Target, a leucine rich repeat variant from Pseudomonas: MINSAAEFMSLIESDDPTLKSRAISDEAEMHVWESMLEQHADYELMLLQNNTIPAIILAKLALSGNWKTRHTVARKRKLDLDSMHLLSRDEEPRVRQAIAANQKTPIEILERLSKDTVTNVKQVAHYNLDLRKKQQQ

Starting design, a 67-residue minibinder: SEIEEAIEKTAEEAAEALGGEITKLEYDDMGKRYFSEVDVENDDEKYYVVFILNPSGKLLIMTIDED

In silico complex, binder last:
Amino acid sequence: MINSAAEFMSLIESDDPTLKSRAISDEAEMHVWESMLEQHADYELMLLQNNTIPAIILAKLALSGNWKTRHTVARKRKLDLDSMHLLSRDEEPRVRQAIAANQKTPIEILERLSKDTVTNVKQVAHYNLDLRKKQQQ
Amino acid sequence: SEIEEAIEKTAEEAAEALGGEITKLEYDDMGKRYFSEVDVENDDEKYYVVFILNPSGKLLIMTIDED
């Protein structure tokens, strides 16, 4: 359990592999996540590497001004449906492409993205839509 | 540059540990951090590796996902 933002940053900065591993796998209370987002924006991408990150924190990071953060969020399988809808319409085509590649993306979003103006987004969406149809048959 | 060499070396070490070859390496300068993504393939599996270095080349986090 990570008990503070200071502890979170200390685990990340540590030379000890066991402590670094805790930054990836340990849970934290909600106030720790919120403190990191409010006061330590330069850790956004490192927070996203933690596999216990709450879906509500992912939803907050989906609103980041940093497109690479939104792209990383879009890859997360536990991303909530509202955030998937939001990111599927993102201004950055690489973010929309990440939604098209996400295994949890609903079929109706894939159908819309298969008509995306950007070729790479359209192709990824078509491929994954076809894959979903095969699995249903 | 020194940071680019550190990124390339870190990616090569990850690929060696996985017994595979790098098929894609991308990185972004995020100011205080360098965010790197590496695709590694061997005969059996494809891996997606993320690692983050600080400007001095120190590894802060590495995660490995099997595709």

All structures and binding outcomes described here were computed predictions, and none was measured in an experiment.

## Mutant 1: N54->R

Binder loop residue N54, which had no consistent contact with the target, was changed to arginine. As a result, predicted affinity was neither gained nor lost, and the starting design remained the running best. R54 formed a salt bridge with target E13, but binder K32 stopped packing against target D42, so the gain and the loss may have cancelled.

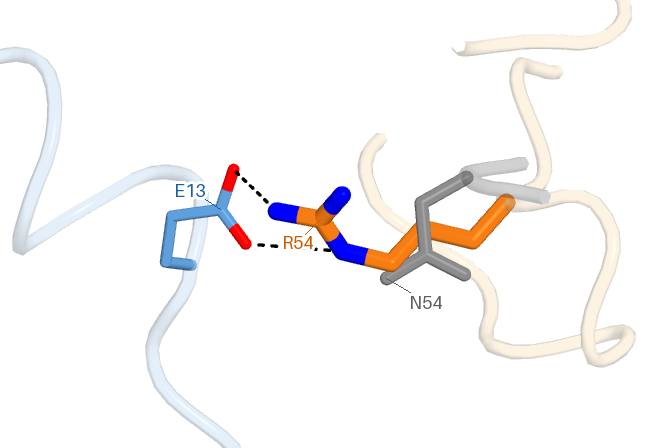
N54->R near target E13, with the old side chain in gray, the new one in orange and the target in blue. Dashes in these pictures mark polar contacts in a single prediction; the text follows the consensus of the predictions, so the two can differ.

## Mutant 2: R33->Y

Binder R33, on strand 2, formed salt bridges with target E13 and D42, hydrogen-bonded to Y43 and lay against M46. Adding R33->Y was predicted to make binding tighter, and this mutant became the running best. Of those contacts, tyrosine kept only M46, and binder I52 lost touch with target L45. The contacts alone did not explain the gain, although an aromatic ring may suit the nonpolar methionine better than a flexible, charged side chain.

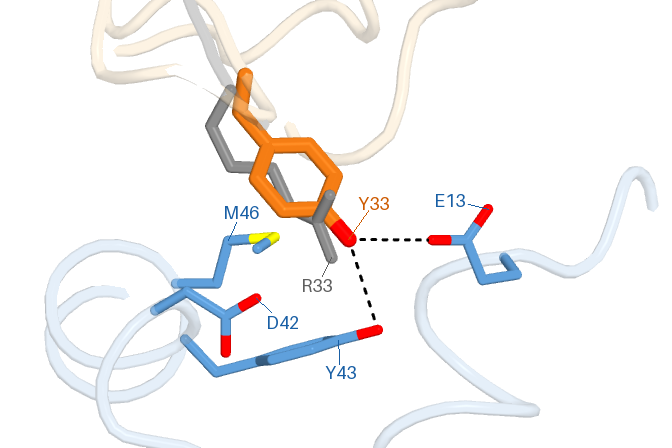
R33->Y with target E13, D42, Y43 and M46.

## Mutant 3: T63->K

On strand 4, binder T63 rested against target I24 and Q49 and hydrogen-bonded to the latter. After T63->K, the binder was expected to bind as before, and the edit was not kept. Lysine preserved that packing and hydrogen-bonded to target N51 and the Q49 backbone. These bonds may have been offset by its positive charge lying near target K76, and by binder I61 losing contact with target I24.

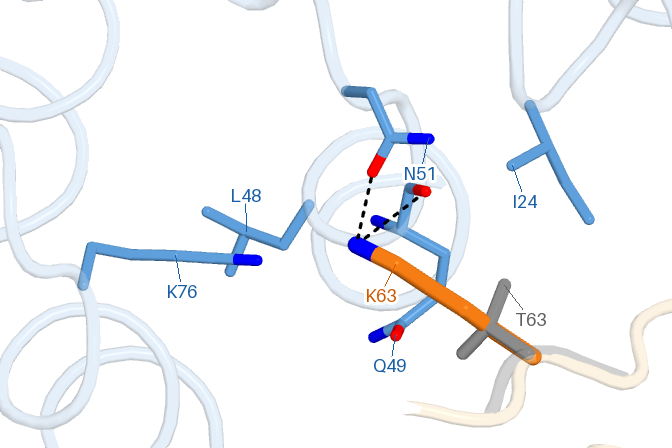
T63->K with target I24, Q49, N51 and K76.

## Mutant 4: E26->F

Binder E26, on strand 1, only grazed target K68. When E26->F was applied, modelled binding weakened, and the edit was dropped. The ring did pack against K68, but this probably failed to make up for removing a negative charge near the lysine.

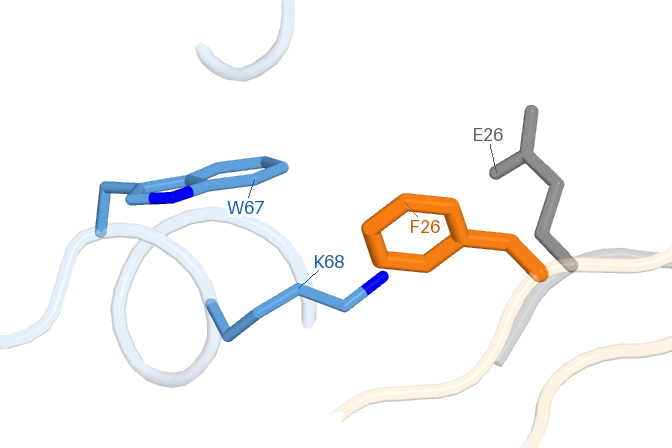
E26->F beside target W67 and K68.

## Mutant 5: Y48->Q/T63->F

Binder Y48, on strand 3, lay against target R75, while binder T63 contacted target I24 and Q49. Following Y48->Q/T63->F, predicted affinity fell far below that of the running best, and neither edit was kept. No reliable bound structure emerged. Loss of the ring at 48 or crowding at 63 could have been responsible, but their effects could not be separated.

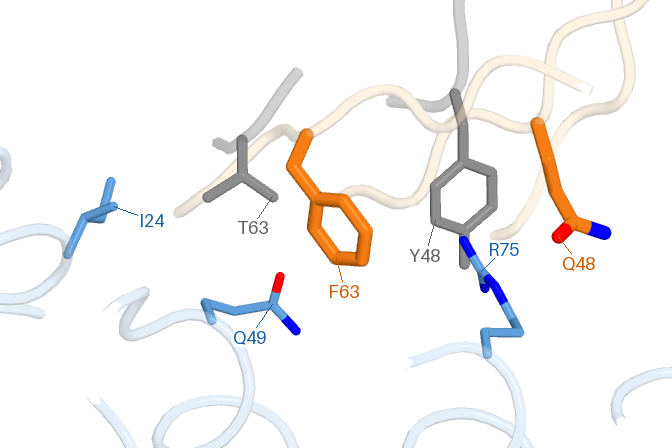
Y48->Q/T63->F with target I24, Q49 and R75.

## Mutant 6: Y48->G

Y48->G removed the binder side chain that rested on target R75. With this edit in place, the binder was predicted to underperform the running best, so tyrosine stayed. Glycine made no lasting contact, and binder I61 separated from target I24. The lost packing on arginine was a likely cause, and glycine may also have loosened the strand.

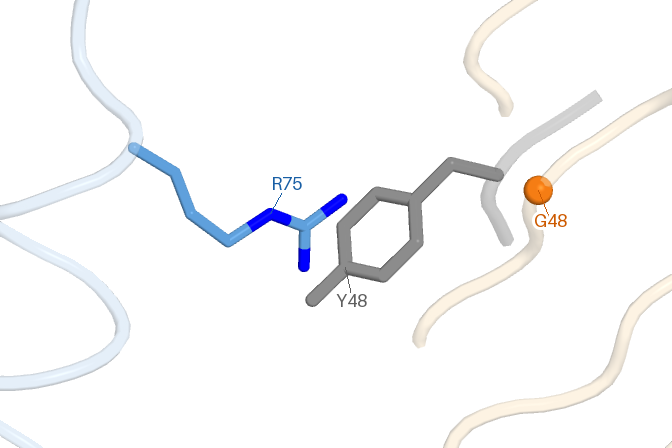
Y48->G beside target R75.

## Mutant 7: L60->H

Binder L60, on strand 4, packed against target E13 and used its backbone to hydrogen-bond to target K20. As a result of L60->H, much of the predicted affinity was lost, and the edit was rejected. The binder could no longer be placed on the target with any certainty. Polar histidine may fit poorly in a site bordered by the nonpolar target residues I12 and M46.

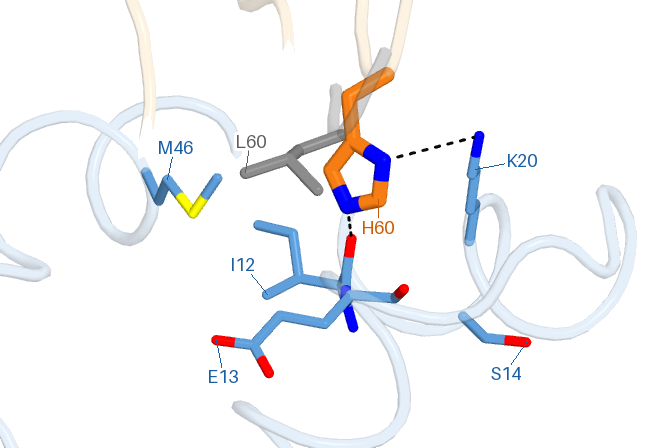
L60->H among target I12, E13, K20 and M46.

## Mutant 8: M30->D

Binder loop residue M30 leaned on target L45. Adding M30->D was predicted to make binding much weaker, so methionine was retained. The bound arrangement was too uncertain to assign contacts. Aspartate is short and charged, and probably could not replace the hydrophobic contact with leucine.

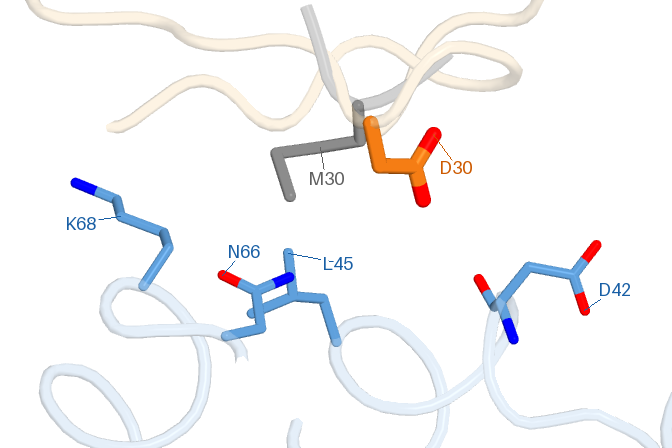
M30->D laid onto the earlier design's pose, with target D42, L45, N66 and K68.

## Mutant 9: V40->I

Binder V40, on strand 2, had no regular partner on the target. After V40->I, computed binding was about the same, and the running best stood. Isoleucine also stayed clear of the target, consistent with a conservative change outside the interface.

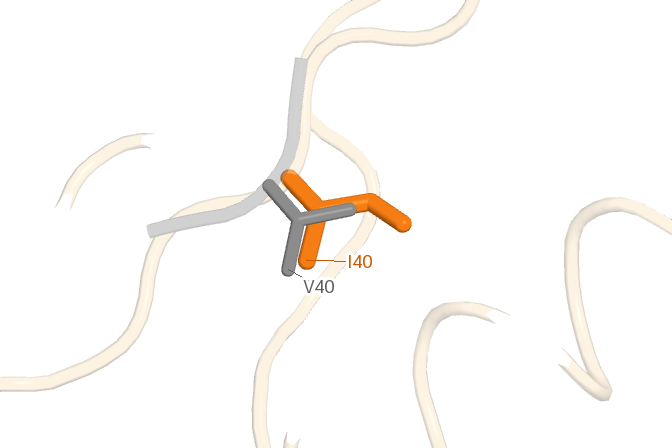
V40->I, with no target residue close enough to be drawn.

## Mutant 10: K32->G/L60->A

Binder loop residue K32 met target D42 through packing and a salt bridge, while binder L60 contacted target E13 and, through its backbone, K20. When K32->G/L60->A was applied, modelled binding weakened sharply, and both edits were discarded. No dependable complex was obtained. Removing the charge pair, shortening the leucine, or both together may have caused the loss.

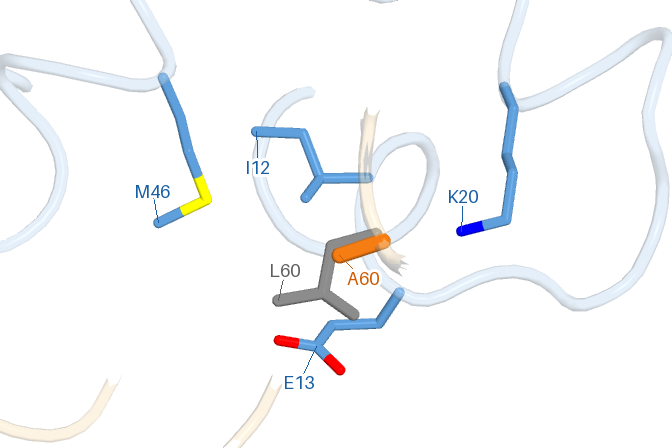
L60->A laid onto the earlier design's pose, with target I12, E13, K20 and M46.

## Mutant 11: I52->H/T63->N

Binder I52, on strand 3, touched target M46, and binder T63 touched target I24 and Q49. Predicted affinity following I52->H/T63->N decreased greatly relative to the running best, and the pair was dropped. The new contacts could not be determined. Both edits put more polar groups beside nonpolar target residues, a plausible cost that could not be assigned to either alone.

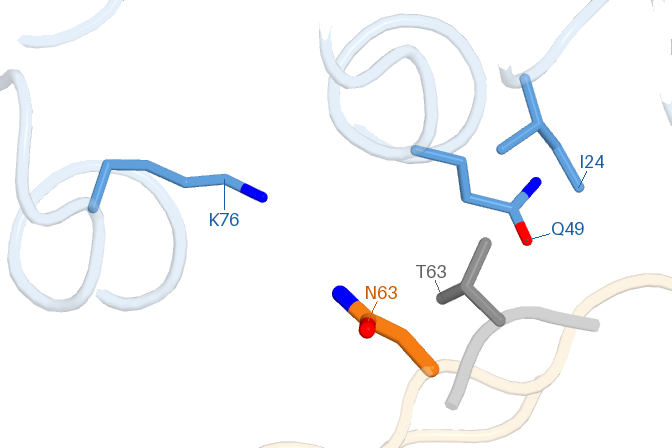
T63->N with target I24, Q49 and K76.

## Mutant 12: D65->E/D67->Q

Binder D65, on strand 4, made no persistent contact, and the terminal D67 only brushed target R77 and Q103. With D65->E/D67->Q in place, the binder was predicted to outbind the running best, and both edits were carried forward alongside R33->Y. E65 formed a salt bridge with target R75, which Q67 touched lightly. The longer reach of glutamate may explain the gain, although neither edit was tested alone.

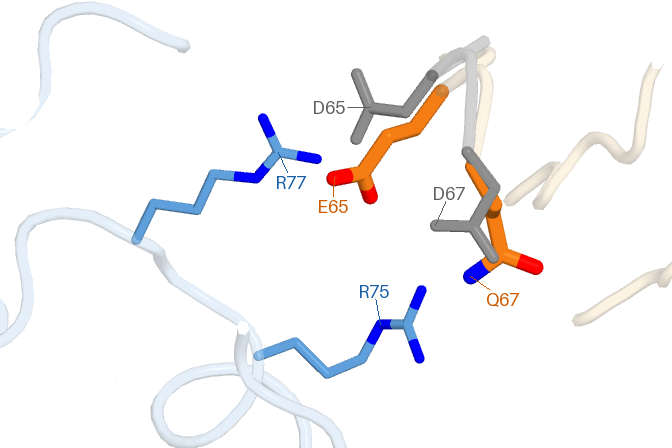
D65->E/D67->Q near target R75 and R77.

## Mutant 13: L59->Y

The backbone of binder loop residue L59 hydrogen-bonded to target K20. As a result of L59->Y, predicted affinity declined, and leucine was retained. Tyrosine kept the bond and added packing against K20, but contacts between binder Y33 and target D42, and between binder L60 and target M46, disappeared. Accommodating the ring may have shifted the rest of the interface.

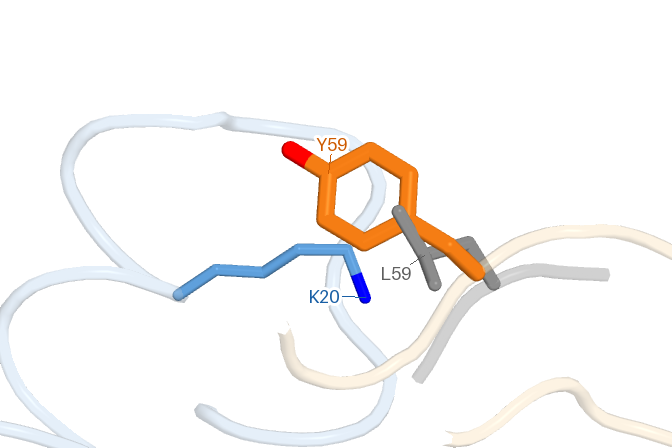
L59->Y beside target K20.

## Mutant 14: V50->Y/E65->Y

Binder V50, on strand 3, sat against target Q49, and binder E65 paired with target R75. Adding V50->Y/E65->Y was expected to make binding far weaker, and neither edit was kept. The mutant had no well-defined position on the target. Crowding at 50 and loss of the charge at 65 were both possible causes.

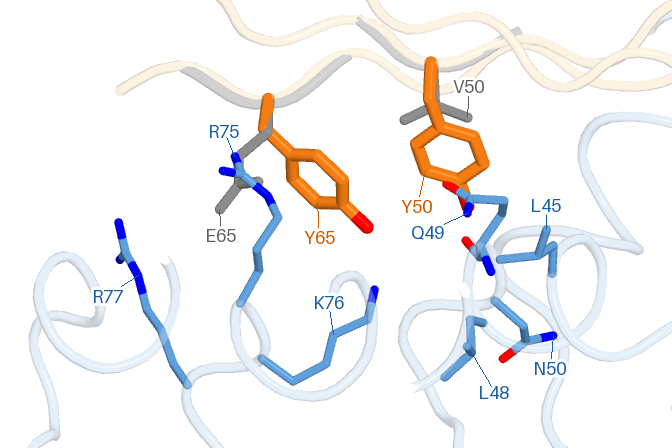
V50->Y/E65->Y laid onto the earlier design's pose, with target residues including L45, Q49, R75 and R77.

## Mutant 15: N54->R

Binder N54, still without a stable target contact, was again changed to arginine, now alongside Y33, E65 and Q67. After this edit, the binder was predicted to bind more tightly and became the running best. R54 formed a salt bridge with target E13, binder K58 switched its salt bridge from target D15 to E13, and binder L60 gained contact with target I12. In mutant 1, the edit had been made to a binder whose R33 already paired with E13, so replacing R33 may have freed that charge for R54.

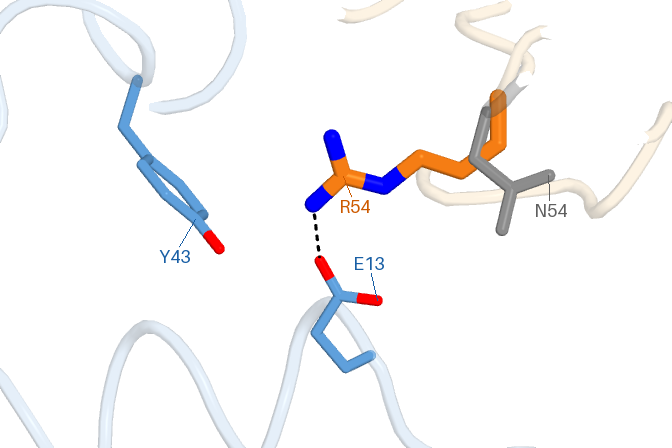
N54->R with target E13 and Y43.

## Mutant 16: K32->R

Binder K32 both packed against target D42 and paired with its charge. When K32->R was applied, computed binding weakened, so lysine stayed. Arginine kept the salt bridge but lost the packing, suggesting that shape mattered here as well as charge.

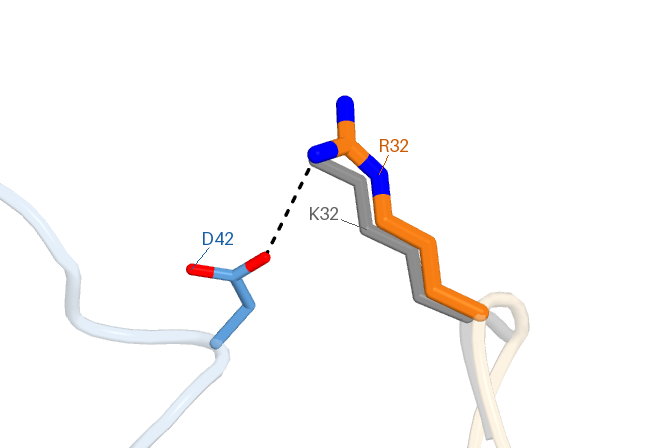
K32->R beside target D42.

## Mutant 17: V50->H

Binder V50, which rested on target Q49, was changed to histidine. Predicted affinity following this edit dropped steeply from that of the running best, and valine was retained. No trustworthy bound arrangement was found. The position probably had little room for a ring, which would also fit the result with tyrosine in mutant 14.

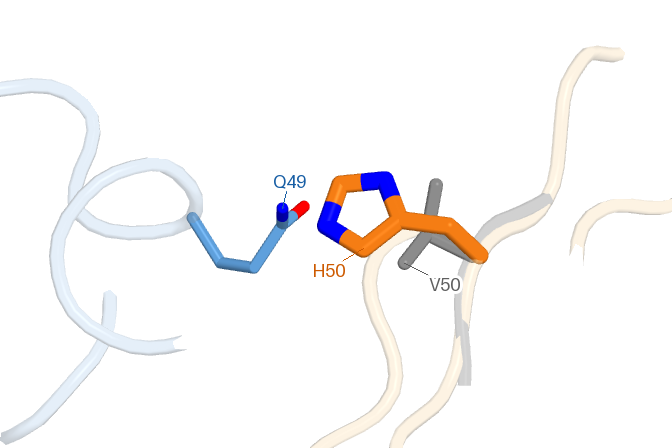
V50->H laid onto the earlier design's pose, with target Q49.

## Mutant 18: Y33->F/S56->N

In the running best, binder Y33 hydrogen-bonded to the backbone of target D42 and lay against L45 and M46, while binder loop residue S56 had no consistent contact. With Y33->F/S56->N in place, the binder was predicted to underperform the running best, and both edits were dropped. F33 touched target Y43 and M46 without the hydrogen bond, N56 found no partner, and binder T63 lost its packing against target Q49. The missing hydroxyl was a plausible cause, but an effect of N56 could not be excluded.

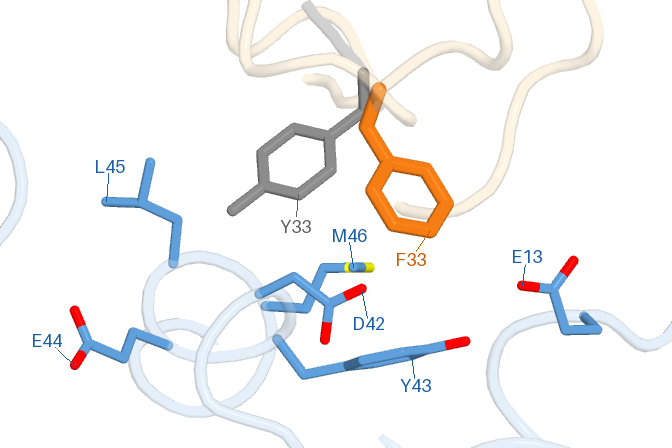
Y33->F with target D42, Y43, L45 and M46.

## Mutant 19: E65->W

By this stage, binder E65 made only glancing contact with target R75 and R77. As a result of E65->W, predicted affinity fell, and the edit was not kept. Tryptophan packed against target Q49 instead. A negative charge near the two arginines may have been worth more than that packing, even without a firm salt bridge.

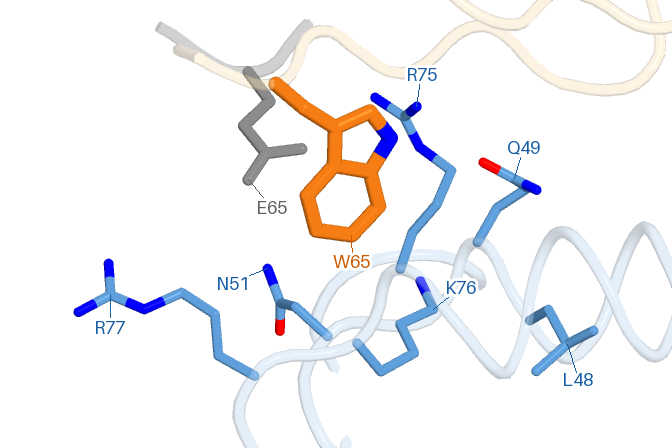
E65->W with target Q49, R75, K76 and R77.

## Final design and target preferences

The best design overall carried R33->Y/N54->R/D65->E/D67->Q and was predicted to bind far better than the starting design, with a well-defined modelled interface.

Final sequence: SEIEEAIEKTAEEAAEALGGEITKLEYDDMGKYYFSEVDVENDDEKYYVVFILRPSGKLLIMTIEEQ

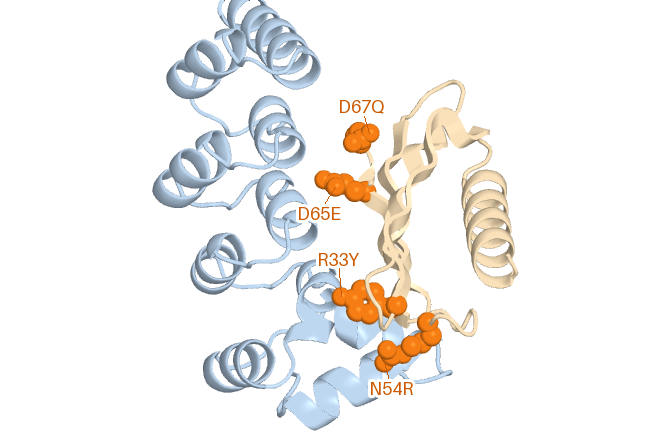
The final complex, with the target in pale blue, the binder in pale orange and the side chains that differ from the start as orange spheres.

The predictions favored a binder that covered target I12, I24, L45 and M46 with nonpolar side chains, supplied here by M30, Y33, F35, I52, L60 and I61. At binder position 33 they preferred tyrosine, which offered both a ring and a hydrogen bond. They also favored compact V50 against target Q49 and aromatic Y48 against target R75. Binder position 63 accepted threonine or lysine.

Around this core, the predictions favored complementary charges: binder K32 at target D42, binder R54 and K58 at target E13, and binder E65 near target R75 and R77. R54 helped only in the later design, which lacked R33. The salt bridges from binder D28 and E37 to target K68 were present in both the starting and final designs but were never tested by edits, and the backbones of binder L59 and L60 held target K20.

The predictions most clearly disfavored aspartate at binder position 30 and histidine at 50 or 60. They also weighed against glycine at 48, arginine at 32, and aromatic rings at 26, 59 and 65, where added packing came at the expense of a charge or of existing contacts.